The starting design is a nanobody that sits on an HTH LytTR-type domain-containing protein from Paenibacillus, touching it with all three CDR loops and a little of the framework. Nothing here has been made or assayed, so every structure and binding effect is a prediction.

Target: MIGTLKYWVNALNASGHIYEVVDRNVVVNVKNVTYVDVITRHAFFCGSGTKPKKCTMSHYLCEEFVKKYPDIPNNMI

Starting nanobody: QVQLVESGGGLVQPGGSLRLSCAASGSISSIEPMGWYRQAPGEQRESVASMDDDGNAYYADSVKGRFTISRDNAKNTVALQMNSLKPEDTAVYYCHALIYSGRRLTNYWGQGTQVTVSS

Numbering runs sequentially along each chain, with no antibody scheme. CDR3 lays L98, L105 and N107 over the target's strand residues Y35 and F44, while its Y100 follows the target loop from G47 to P52. From CDR1, S29 and S30 meet the same loop, and the binder's acids E32, D53 and D54 pair with target K51 and K54. Binder Y58 and framework S47 lie against target I39, and framework Y37 and Q44 reach target I77.

The first mutant carries Y58F and L105E, and its predicted affinity falls far below the starting design's. No reliable pose emerges. Y58F only removes a hydroxyl beside target I39 and T40, whereas L105E puts a charge where leucine covered target F44 and P52. I suspect the charge, but the pair cannot separate the two.

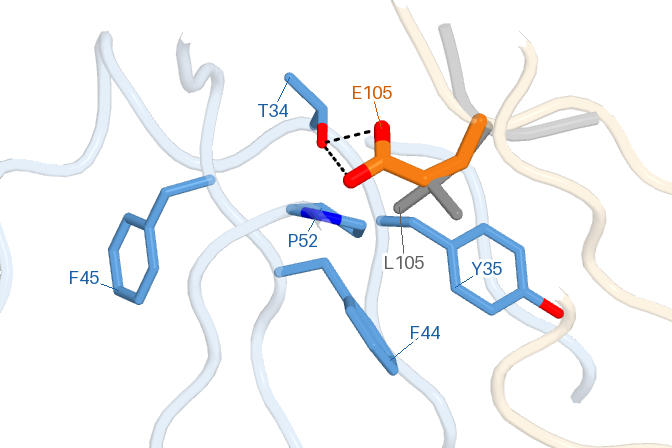
L105E near target Y35, F44 and P52, with the old side chain gray, the new one orange and target residues blue. Throughout, dashed lines are the polar contacts of just the one model drawn; the text counts only contacts that most of the models share.

When N107P is introduced, predicted binding improves. Proline gives up the asparagine's hydrogen bond to target Y35 but still rests against it, and binder Y37 gains a hydrogen bond to target N75. The lost bond seems dispensable, and proline may help by stiffening the base of CDR3. This becomes the working design.

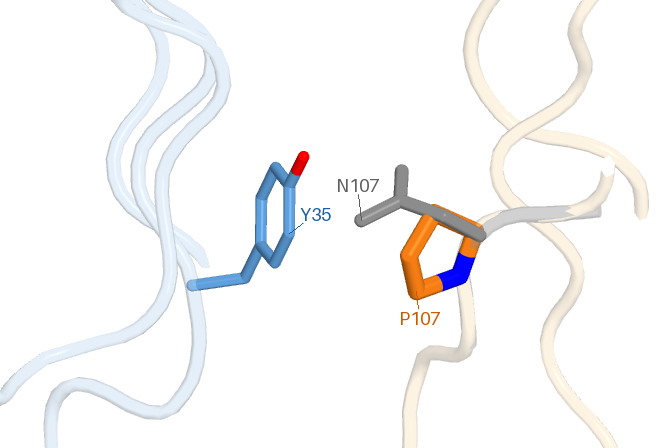
N107P beside target Y35.

Swapped into the working design, S30R and L98S severely impair modelled binding, leaving no dependable pose. S30 was hydrogen-bonded to the backbone of target T50, and L98 lay on target Y35 and F44. Arginine brings positive charge near target K51, while serine withdraws hydrophobic cover from two aromatic rings. Either could be costly.

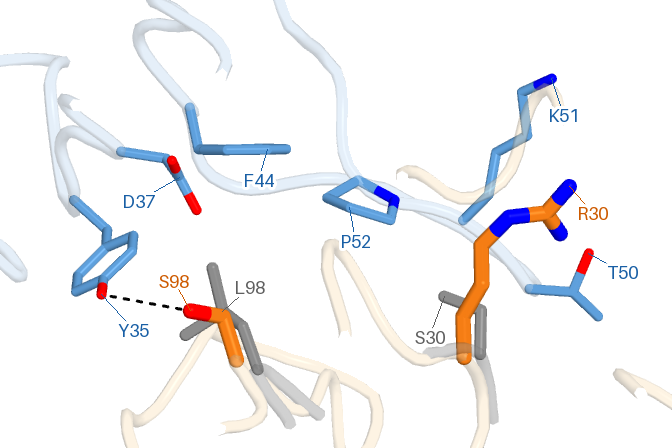
S30R and L98S with target Y35, F44, T50 and K51.

With I99V and S101Y, predicted affinity rises. Neither CDR3 position touches the target consistently, before or after, so the contacts do not explain the gain. An effect on loop shape is possible, from either mutation. Both join the working design.

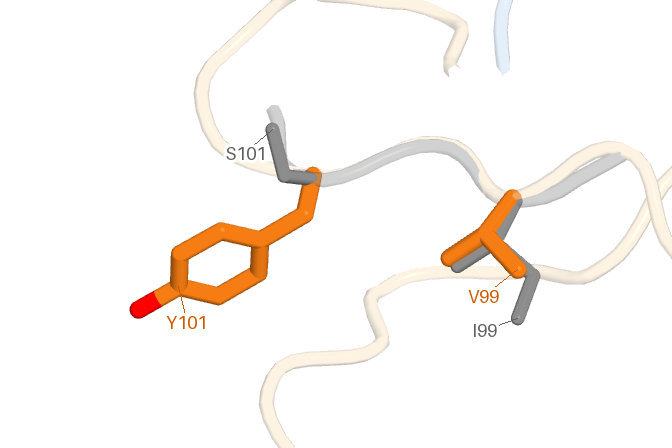
I99V and S101Y, with no target residue near enough to draw.

When Y100K and L105N go in, computed binding is greatly weakened and the pose becomes uncertain. Y100 had hydrogen-bonded to the backbone of target G47 and lain along T50, K51 and P52. Lysine replaces that ring with a charge beside the target's own lysine, and asparagine makes the contact with target F44 and P52 polar.

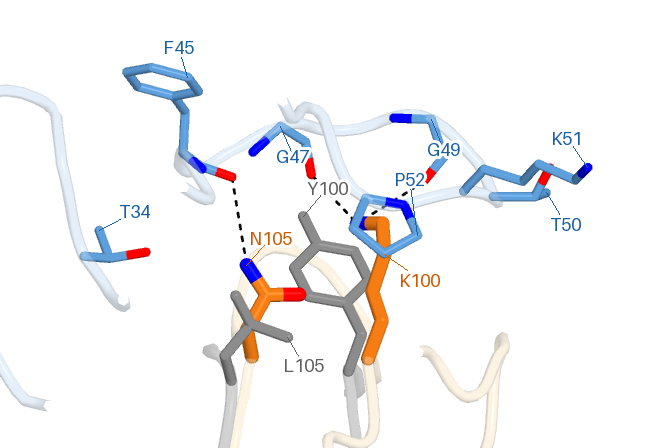
Y100K and L105N with target G47, T50, K51 and P52.

Making S30T and Y58N sharply impairs predicted binding. Threonine keeps the backbone bond to target T50 and adds contact with K51, but the smaller N58 holds only target T40, letting go of I39. Binder D52 and P107 also lose their packing. Uncovering I39 is a plausible cost, though threonine may share the blame.

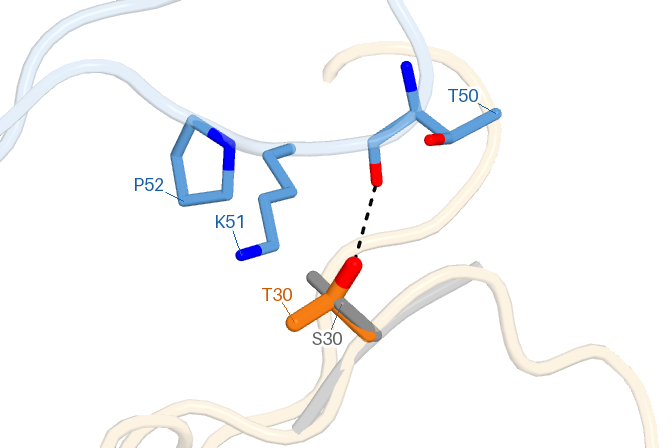
S30T with target T50, K51 and P52.

For L98I with Y100E, computed affinity drops steeply, and no convincing pose remains. Isoleucine branches closer to the backbone and may fit target Y35 and F44 less well. Glutamate could in principle pair with target K51, but lacks the tyrosine's broad face for lying along that loop.

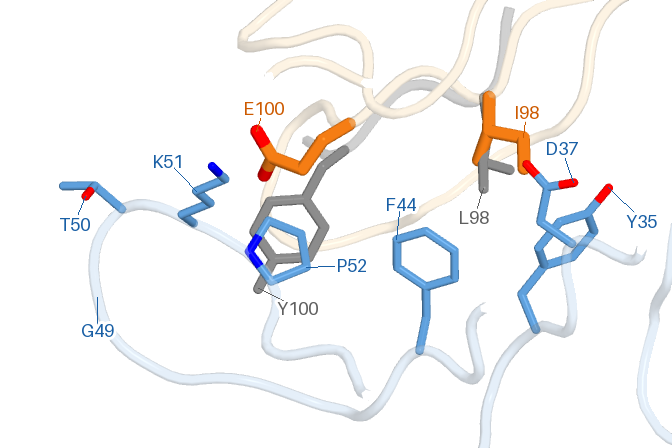
Y100E and L98I with target Y35, F44, K51 and P52.

When the same positions become L98H and Y100A, predicted binding is again much weaker, with no trustworthy pose. Histidine offers the target's aromatics a more polar partner, and alanine removes both ring and hydroxyl from the loop contact. Y100 looks important, although each replacement so far has come with a second mutation.

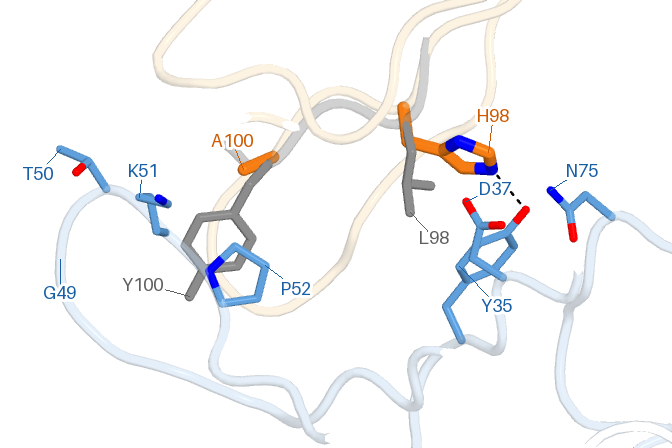
Y100A and L98H with target Y35, T50, K51 and P52.

Combining S30T and L98I badly impairs modelled binding. T30 keeps its bond to target T50 and also touches K51 and P52. I98 retains target Y35 but loses F44, while binder Y58 slips off target I39 and binder D52 off target H42. Side-chain shape at 98 may matter, though S30T is now common to two large losses.

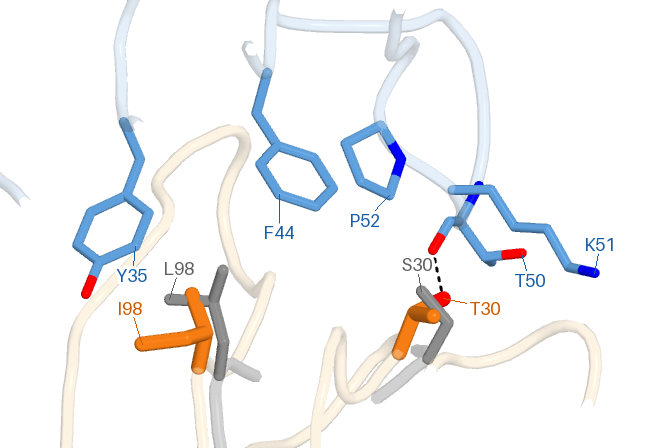
S30T and L98I with target Y35, F44, T50 and P52.

The S30I and E32I mutant has far lower predicted affinity. I30 touches target K51 but has no hydroxyl for the T50 backbone, and binder S29 leaves T50 too. I32 still covers target F44 and P52 but forfeits the salt bridge to K54. The binder's D53 and D54 form new bridges to the target lysines, apparently without making up the loss.

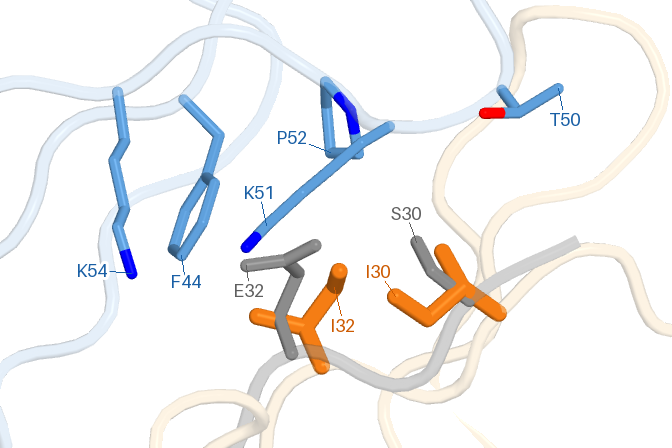
E32I and S30I with target F44, T50, K51 and K54.

When D52R is introduced alone, computed binding weakens drastically and the pose is no longer well defined. This CDR2 aspartate rests against target H42 in the working design. Arginine is much longer and reverses the charge near the target's lysines, so crowding and repulsion are both reasonable explanations.

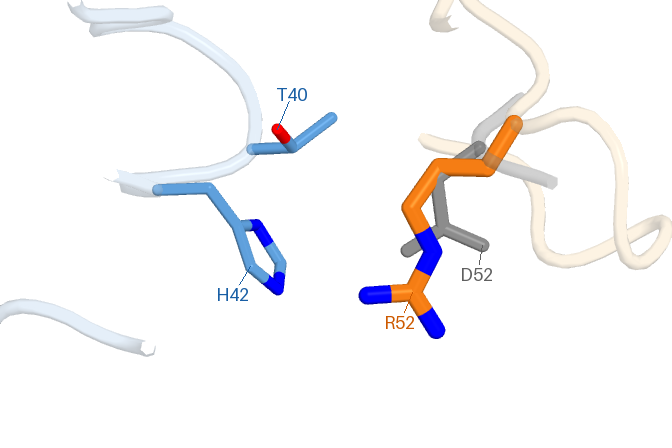
D52R with target T40 and H42.

Swapping in S50D and R103L severely impairs predicted binding, again without a reliable pose. Binder S50 only grazes target I39 and T40, and R103 only brushes target C46 and G47. Such light contacts do not account for the loss, although burying an aspartate beside I39 could be unfavorable.

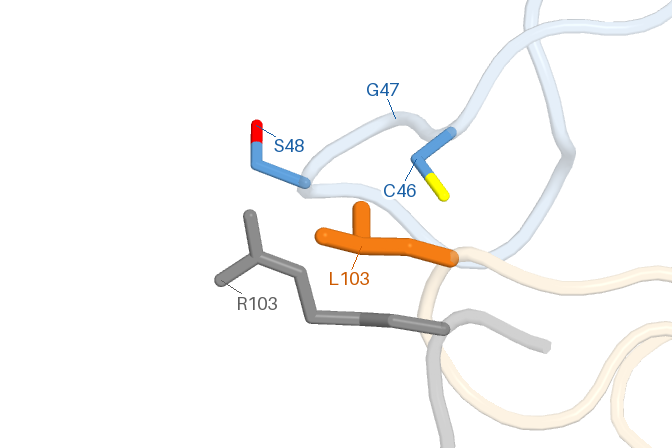
R103L, laid onto the earlier design's pose, with target C46, G47 and S48.

With E32L and D54E, predicted affinity roughly matches the working design's, and neither is kept. L32 covers target F44 and P52 without the salt bridge, but target K54 now pairs with both E54 and D53 of the binder. The bridge from 32 thus seems replaceable here, which hints that the earlier S30I and E32I loss owed something to position 30 or to isoleucine's shape.

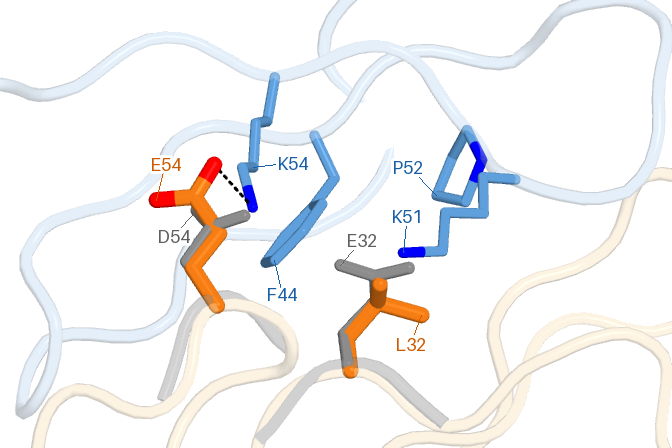
E32L and D54E with target F44, P52 and K54.

When L98M is made alone, modelled binding weakens. Methionine keeps target Y35 but loses F44, as isoleucine did, and binder P107 comes off Y35. Hydrophobicity alone appears insufficient here, and leucine's shape probably lets it span both rings.

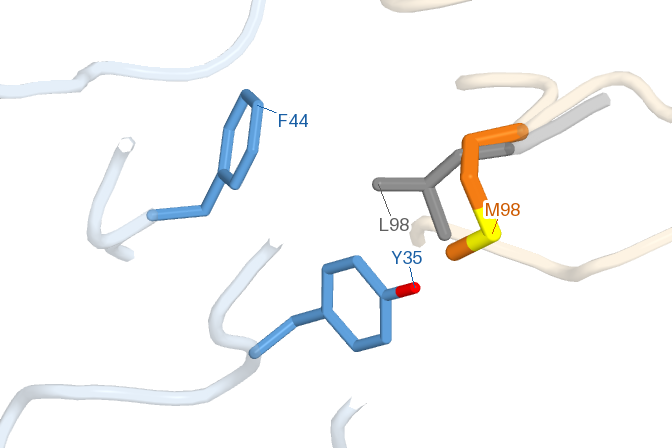
L98M with target Y35 and F44.

Together, S29Y and D52E greatly impair predicted binding. Y29 touches target T50 much as serine did. The longer E52 moves from target H42 to T40 and bridges to target K54, while the binder's D54 loses its own bridge. As with arginine, extra length at 52 may be the trouble, though Y29 could contribute.

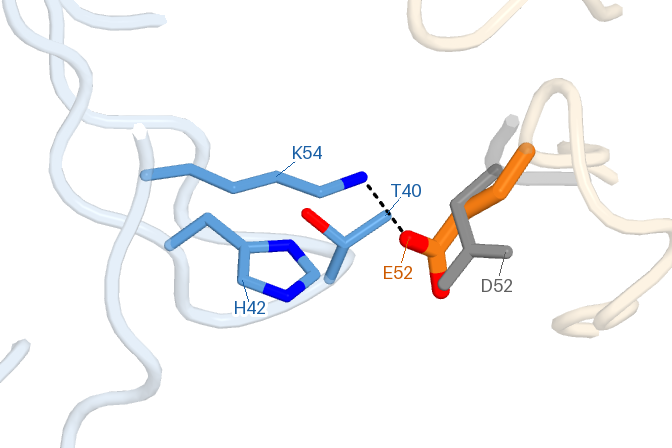
D52E with target T40, H42 and K54.

The single mutant L105P has lower computed affinity. Proline keeps target P52 but trades F44 for F45, and binder D52 leaves target H42. Binder Y100 and R103 gain hydrogen bonds to the target's backbone at G49 and G47. CDR3 seems to resettle, with the new bonds failing to repay the lost packing.

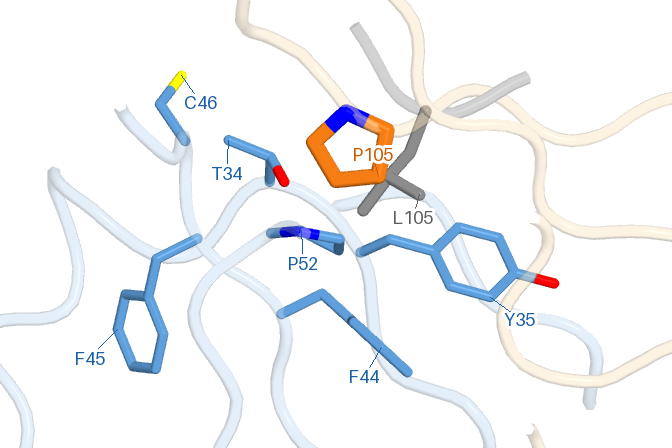
L105P with target F44, F45 and P52.

When P33K and G102H are introduced, predicted binding improves. P33 in CDR1 scarcely reached the target, whereas lysine lies against target D37 and T40 and forms a salt bridge with D37. Position 102 has no lasting contact either way. Binder Y37 loses its bond to target N75, and P107 leaves target Y35. The new bridge is the likeliest source of the gain, though it is not isolated, and both mutations are kept.

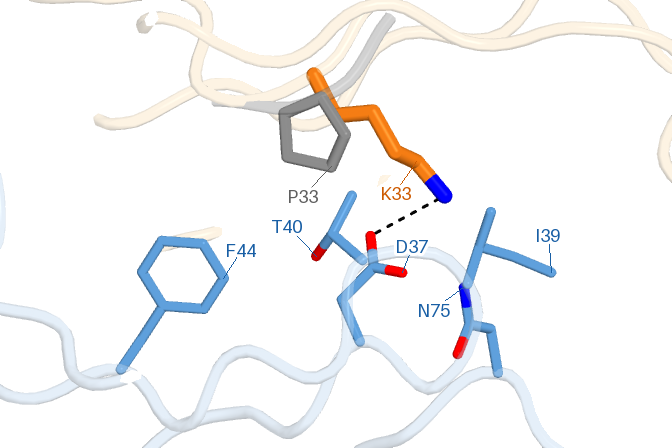
P33K with target D37, T40 and F44.

This is the best design of the run, carrying P33K, I99V, S101Y, G102H and N107P. It is predicted to bind far better than the start, with moderate confidence in the modelled interface.

Final nanobody: QVQLVESGGGLVQPGGSLRLSCAASGSISSIEKMGWYRQAPGEQRESVASMDDDGNAYYADSVKGRFTISRDNAKNTVALQMNSLKPEDTAVYYCHALVYYHRRLTPYWGQGTQVTVSS

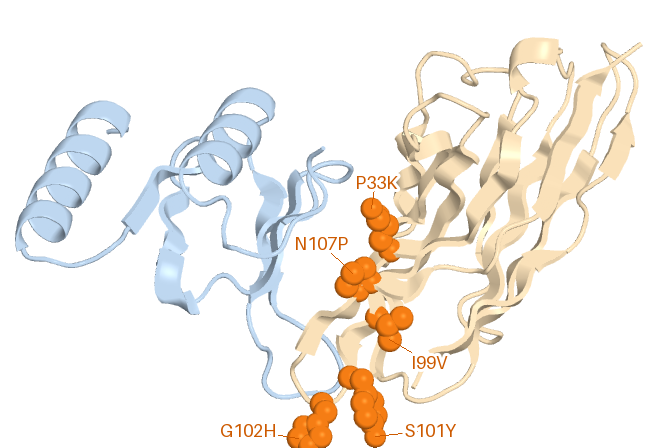
The final complex, with the target pale blue, the binder pale orange and the side chains changed from the start as orange spheres.

For this target, the predictions favor hydrophobic cover over Y35, F44 and P52, best supplied by binder leucines at 98 and 105. The target loop from G47 to P52 appears to want tyrosine at binder 100 and serine at 30, both bonding to its backbone, while binder Y58 covers target I39, though those preferences rest on paired mutations. Charges are best matched locally, with binder acids at 53 and 54 facing target K51 and K54, a short aspartate at 52 against target H42, and lysine at 33 facing target D37. Proline at binder 107 is favored even without a lasting contact. The predictions argue against polar or reshaped side chains at 98 and 105, longer ones at 52, and giving up packing on the target's F44 or I39 for extra contacts elsewhere.